Interviewer: The residue that stands out at this site is an arginine, the middle of three in a row on a loop beside the target's strands. The target is a DUF6916 domain-containing protein from Alphaproteobacteria.

Target sequence: MNERLLQIEDFKPHVGEIVRFKGTRFAFPLDRIISDRRRLPKGAKRRPFILIFRGAKEREHLPDGIYECEIEGGPTHQIYVNPIHTPEPEWQEYQAVFT

Starting minibinder: SRVAVRIILDFVVRQFPDVVSDDEVDRALDADDDAVRALIRRVRRKARRSRSSRYRYRYRRLRSYVKGVAKQPNGAPSDPDDEALARAILRLLR

Folding the sequences together gives this model.
Amino acid sequence: MNERLLQIEDFKPHVGEIVRFKGTRFAFPLDRIISDRRRLPKGAKRRPFILIFRGAKEREHLPDGIYECEIEGGPTHQIYVNPIHTPEPEWQEYQAVFT
Amino acid sequence: SRVAVRIILDFVVRQFPDVVSDDEVDRALDADDDAVRALIRRVRRKARRSRSSRYRYRYRRLRSYVKGVAKQPNGAPSDPDDEALARAILRLLR
């Protein structure tokens, strides 16, 4: 086994830090992490969590896809990220859902 | 096992607690896939018929969340039947 499942603990220390989406012009702070505190379903290998990134609203947005995400001062991870509906007009938020 | 589907339905209860309860989720998962789809259709009807901008917002958040779960789950291997139902839920949410 040469891959390890990423855990919420891998990201908690980096809340507020800029994450660069390599190969793109986009870089956003990791704004917050959402986690469900409910009992894990049978067969779950990880407690689910959601990373929320927040950037300024621009004409273009980061399209959904798998990106090499570089945390400033930290590791690089390959993560699927997609934009989410963001009601505030000045922001665009993105999610990474880990199940 | 239906880990992805359970995660989706837990999110549904959080976003629409007055439409779908935890007990209904447990019963649907114990019953069959059609029971799960029926819960999703109920949420869809509520969101489409509601004059509340909060329900419309929550529905769009639900669609985005399910896309993140169903299309490209980060890291965890999954049961093909679980994946198939999660994708069917995404299709139902239009």

How do they meet?

Designer: Every structure and outcome here is a computed estimate, not a measurement. That arginine, target R38, forms a salt bridge with binder D22. The binder's first helix lies against target P41, G43, A44 and P48, while its fourth helix and the following loop cover the strands. All swaps are in the binder, and each variant is compared with the current lead, initially this design.

Interviewer: Estimate whether D10Q, R60H, S64T and Y65V together improve, impair or maintain binding.

Designer: They likely impair it. Q10 gains a hydrogen bond to target R39's backbone, but H60 loses target H85, T64 loses I84, and V65 gives up the tyrosine's packing against I50 and V97. That thinner coverage probably outweighs the gain.

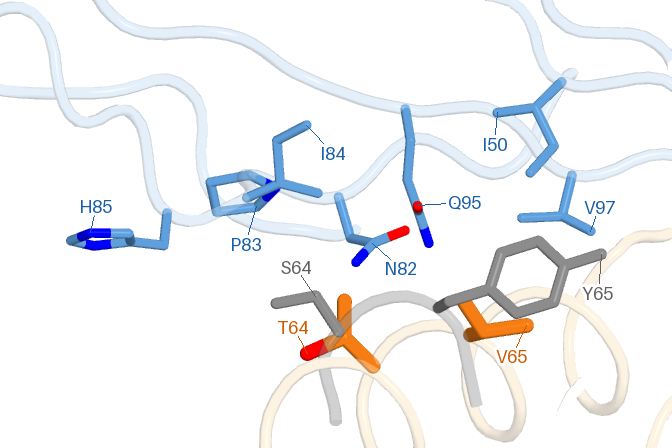
S64T and Y65V near target I50, I84 and V97, with old side chains gray, new ones orange and target residues blue. These views use one predicted model apiece and draw its polar contacts as dashes; the discussion ignores those that don't recur across predictions.

Interviewer: Is the variant with S64P, Y65K, G75N and A76G predicted to bind better?

Designer: No, worse, with no reliable placement on the target. Proline may disrupt helix 4, and lysine brings charge to where Y65 meets greasy target side chains.

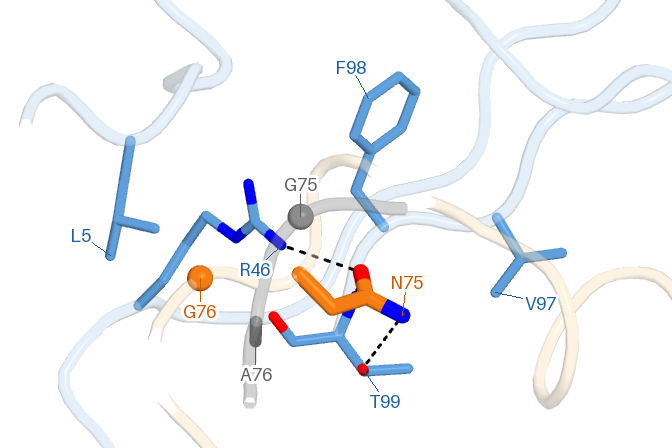
G75N and A76G near target L5, R46 and T99.

Interviewer: How do S64N, G68T, N74D and A76K change binding?

Designer: They erode predicted binding severely, leaving the docking uncertain. Binder G68 sits near the target's strands, and loop residue N74 hydrogen-bonds to the backbone of target R46, Y80 and V97. Added bulk or charge may fit poorly there.

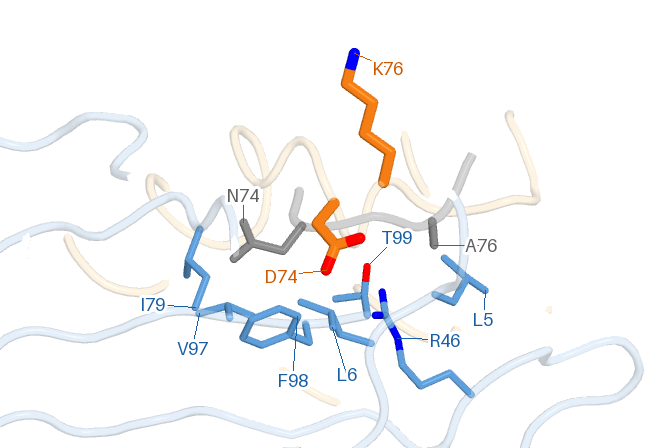
N74D and A76K near target L5, R46 and F98.

Interviewer: What is your estimate for D10E with A76V?

Designer: Binding likely holds steady. E10, in helix 1, reaches target R39 for a salt bridge the aspartate lacks, and V76 touches target L5 as alanine does. The new bridge brings no evident advantage, so the lead stays.

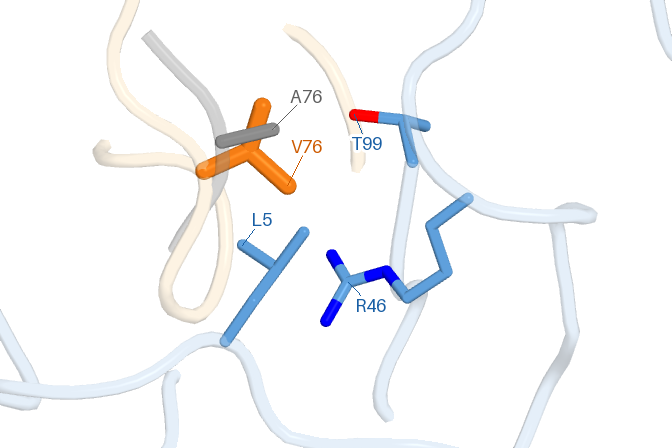
A76V near target L5, R46 and T99.

Interviewer: Does Y57F with N74L make a better binder?

Designer: No, it is predicted far worse, with no trustworthy pose. F57 keeps the ring that lies against target H85 and P87, so I suspect L74, a branched, nonpolar group beside the target's backbone.

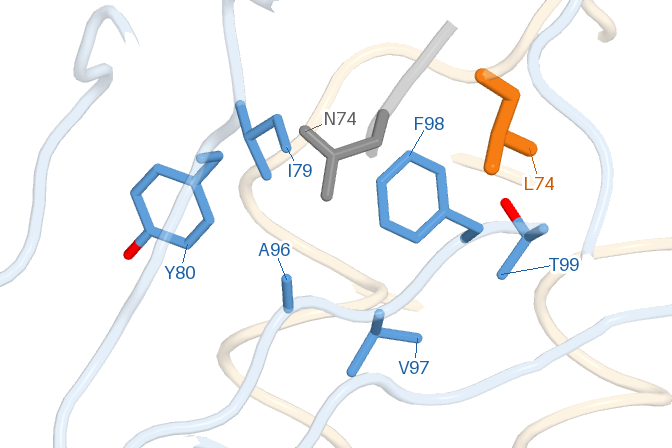
N74L, overlaid on the lead's pose, near target Y80, V97 and F98.

Interviewer: What do I7T, V13W, Y57K and S64N do?

Designer: They weaken modelled binding. T7 keeps target T99 but loses P48, and K57 loses both H85 and P87. N64 retains the serine's contacts, and W13 finds no steady partner. Lost nonpolar packing is a plausible cause.

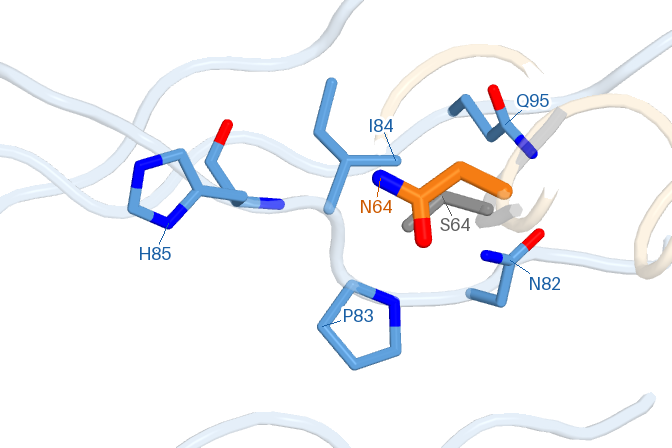
S64N near target I84, H85 and Q95.

Interviewer: Do Y65A, Q72R, N74Y and A76S help, hurt or change little?

Designer: They likely hurt greatly, and no dependable complex emerges. Alanine removes the ring covering target I50 and V97, while tyrosine may crowd the spot that binder N74 occupies.

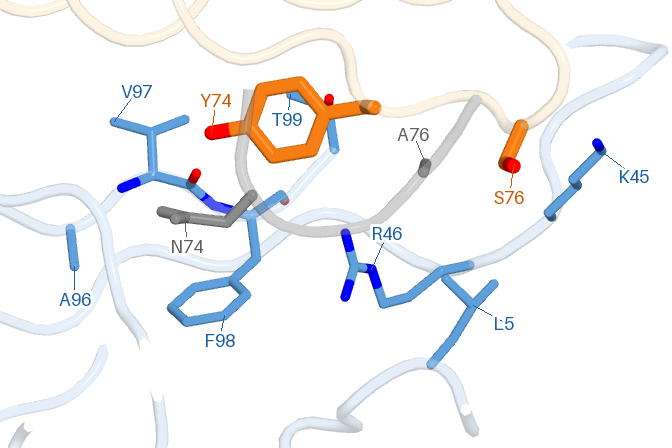
N74Y and A76S, overlaid on the lead's pose, near target L5, R46 and F98.

Interviewer: Is R60T with R61I, V69I and N74W an improvement?

Designer: No, it is predicted much worse, and its position is unresolved. Tryptophan may be too large beside target Y80 and F98, though the swaps also alter helix 4 where it meets target H85 and T99.

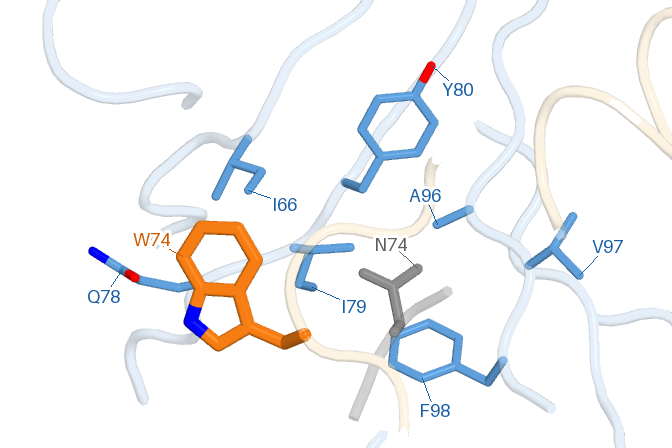
N74W, overlaid on the lead's pose, near target I79, Y80 and F98.

Interviewer: What happens with D10Y and A76L?

Designer: Expected binding drops sharply, with no credible pose. Leucine may overfill the space by target L5, or tyrosine may sit badly near the arginine loop. This pair cannot separate the two.

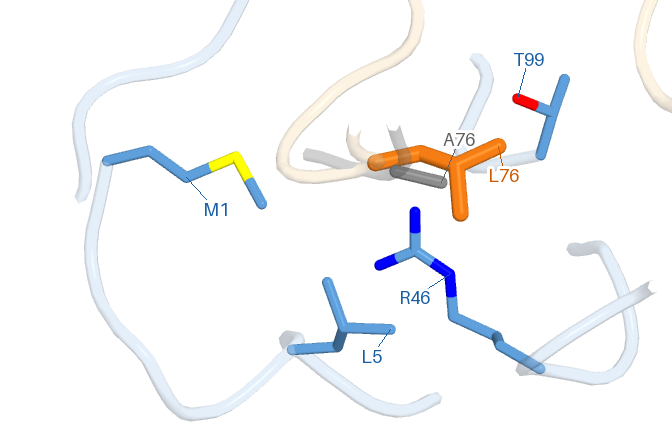
A76L near target M1, L5 and R46.

Interviewer: How would you judge D10W, R61K, Y65A and N74L?

Designer: They likely impair binding badly, and the placement is doubtful. Y65A and N74L each recur from earlier poor variants, which casts suspicion on them without isolating either.

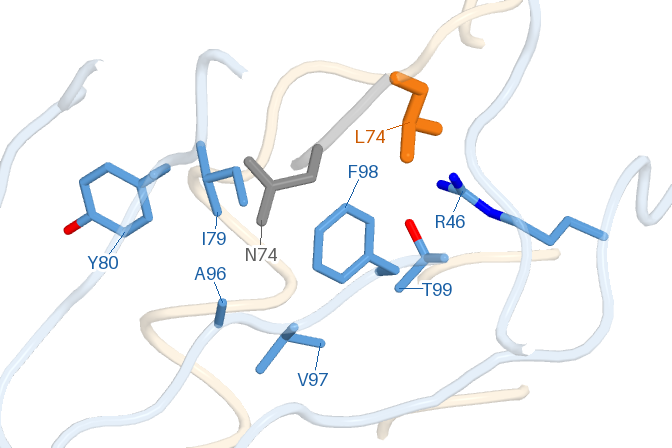
N74L, overlaid on the lead's pose, near target R46, Y80 and F98.

Interviewer: Would R60S, Y65L, G68T and N74F beat the current lead?

Designer: No, they are predicted far worse, without a settled pose. Smaller residues replace those touching target H85 and I50, while larger ones may crowd the strands around Y80 and V97.

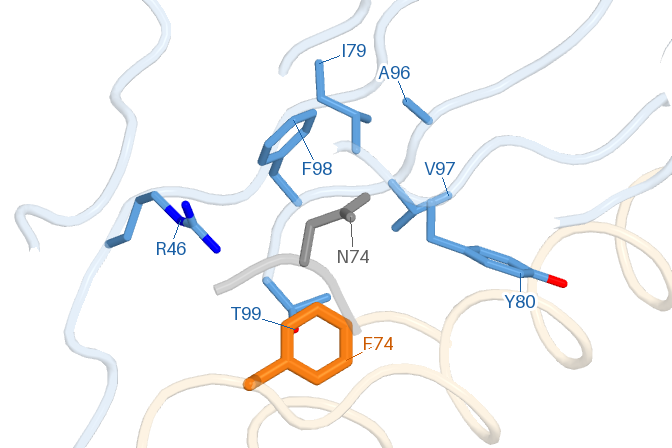
N74F, overlaid on the lead's pose, near target Y80, V97 and F98.

Interviewer: Describe the effect of V3L, V13A, A35D and N74G.

Designer: They leave predicted binding about as is, so the lead stands. L3 keeps target G43 and A44, and A13 and D35 make no steady contact. G74 gives up the asparagine's contacts, but binder Q72 now hydrogen-bonds to the backbone of target Y80 and V97. Apparently the loop can compensate for a small residue at 74.

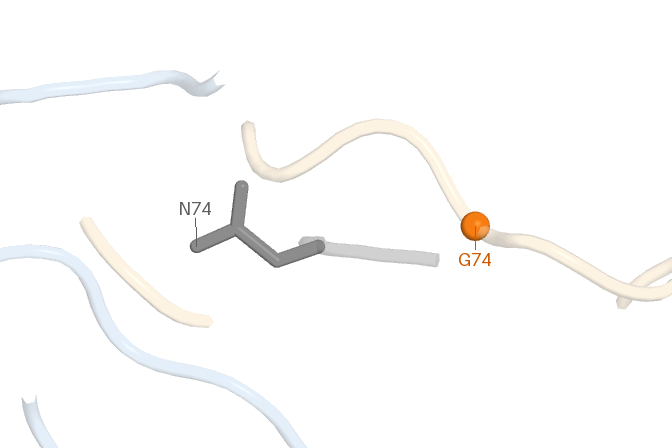
N74G, with the old binder overlaid on the new pose and no target residue close enough to draw.

Interviewer: What do you expect from R6Q, R14E, K71E and A76G?

Designer: They likely improve binding greatly, and this becomes the current lead. Q6 keeps target P41 and adds a hydrogen bond to K42's backbone. Binder R14 pairs with target D36 but sits close to R38, whereas E14 bridges to R37. E71 meets target Y80, and G76 only grazes L5. Removing positive charge near the arginine loop plausibly helps, though no swap is isolated.

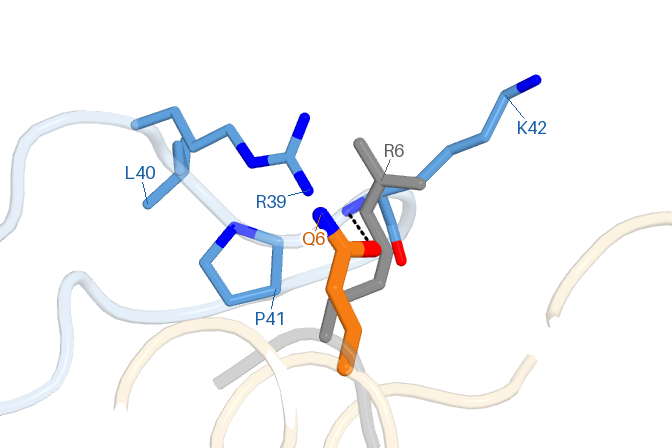
R6Q near target R39, P41 and K42.

Interviewer: Is R60L with N74A the better binder?

Designer: Yes, it is predicted better and takes the lead. L60 stays against target H85 without the arginine's hydrogen bond. A74 has no steady contact, while binder Q72 engages target Y80's backbone and F98, and binder K67 meets Y80. This resembles the glycine variant, though the contacts don't clearly explain the gain.

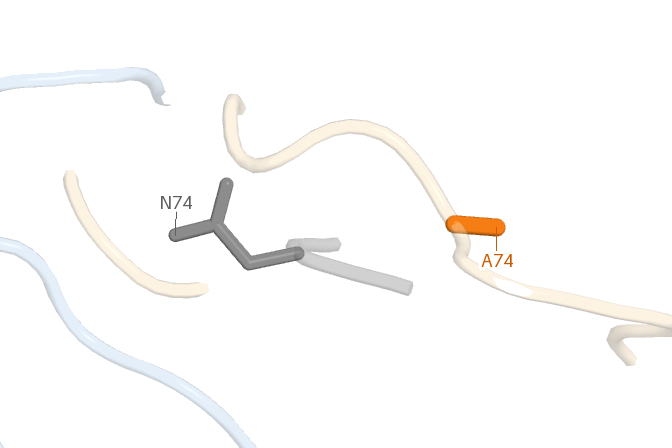
N74A, with the old binder overlaid on the new pose and no target residue close enough to draw.

Interviewer: How do F11Q, Y57W, E71K and D81A affect things?

Designer: They boost predicted binding, and all carry forward. The pose shifts: Q11 rests against target I50, where phenylalanine only brushes R37, and binder V3 gains P48 and T99. W57 keeps target P87 but loses H85, the restored K71 hardly reaches Y80, and A81 has no steady partner. The reseating of helix 1 may be what helps.

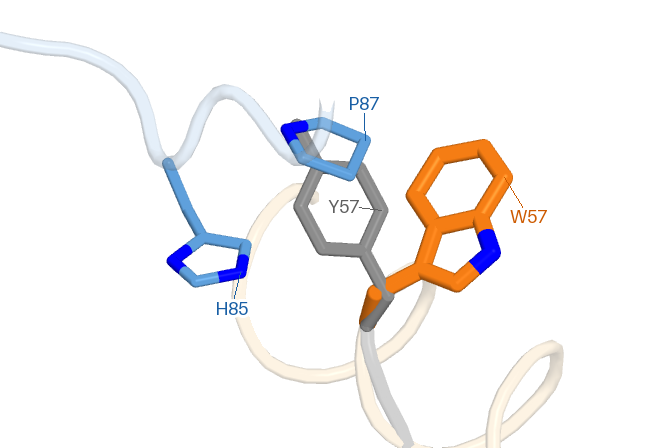
Y57W near target H85 and P87, with the old binder overlaid on the new pose.

Interviewer: Estimate the effect of R2S, D10A, Q11A and V25A.

Designer: They likely impair binding severely. A10 loses the salt bridge that D10 makes with target R38 in the current lead, though it also escapes repulsion from D36. A25 largely lets go of R38, A11 loses target I50, and S2 stays marginal. A looser hold on R38 is a reasonable explanation.

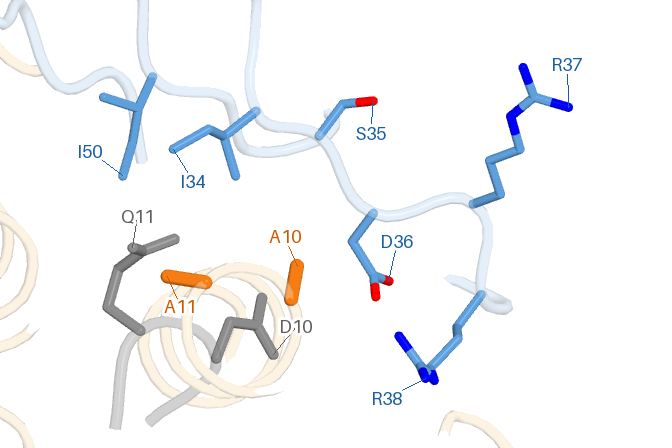
D10A and Q11A near target D36, R38 and I50.

Interviewer: Is S1D with Y65L predicted better?

Designer: No, far worse, and the pose moves. D1 loses the serine's packing against target G43 and A44. Binder Y65 covers target I50, I52 and I84 and hydrogen-bonds to Q95's backbone, whereas leucine reaches only V97. It probably cannot span that patch.

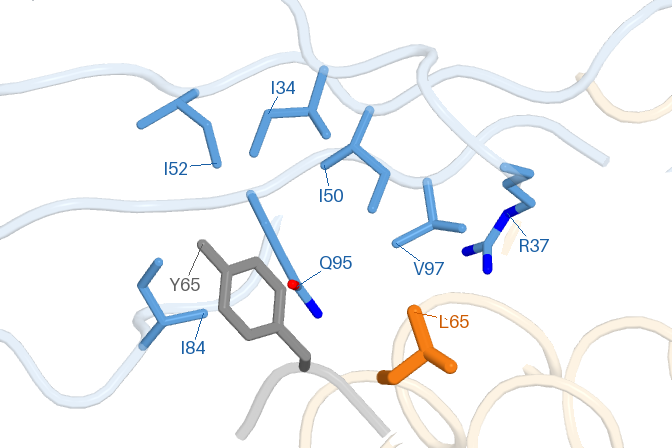
Y65L near target I50, I52, I84 and V97.

Interviewer: Which design comes out best overall?

Designer: The one carrying R6Q, F11Q, R14E, Y57W, R60L, N74A, A76G and D81A. It is predicted to bind far better than the start, with a confidently modelled interface.

Final sequence: SRVAVQIILDQVVEQFPDVVSDDEVDRALDADDDAVRALIRRVRRKARRSRSSRYRWRYLRLRSYVKGVAKQPAGGPSDPADEALARAILRLLR

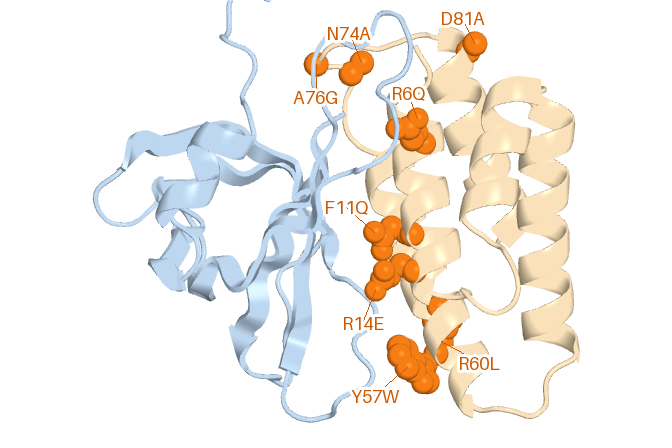
The final complex, with the target pale blue, the binder pale orange and side chains that differ from the start as orange spheres.

Interviewer: So what does this target want from a binder?

Designer: The predictions favor acidic and neutral polar groups facing its arginine loop. Binder D10, D22 and D26 form salt bridges with target R38, supported by V25, while binder Q6 hydrogen-bonds to D36 and R39's backbone.

They also favor nonpolar cover over the strands and nearby loops. Binder V3 and I7 meet target P48, Y65 spans I50, I52 and I84, and L60 and W57 rest on H85 and P87. Binder S64 and Q72 add hydrogen bonds alongside.

They disfavor replacing Y65, stripping the side chains around target R38, and putting large residues at binder 74 or 76, where alanine and glycine serve in the best design. Positive charge at binder 6 and 14 also looks unhelpful. Since every variant combines swaps, each of these preferences remains an inference.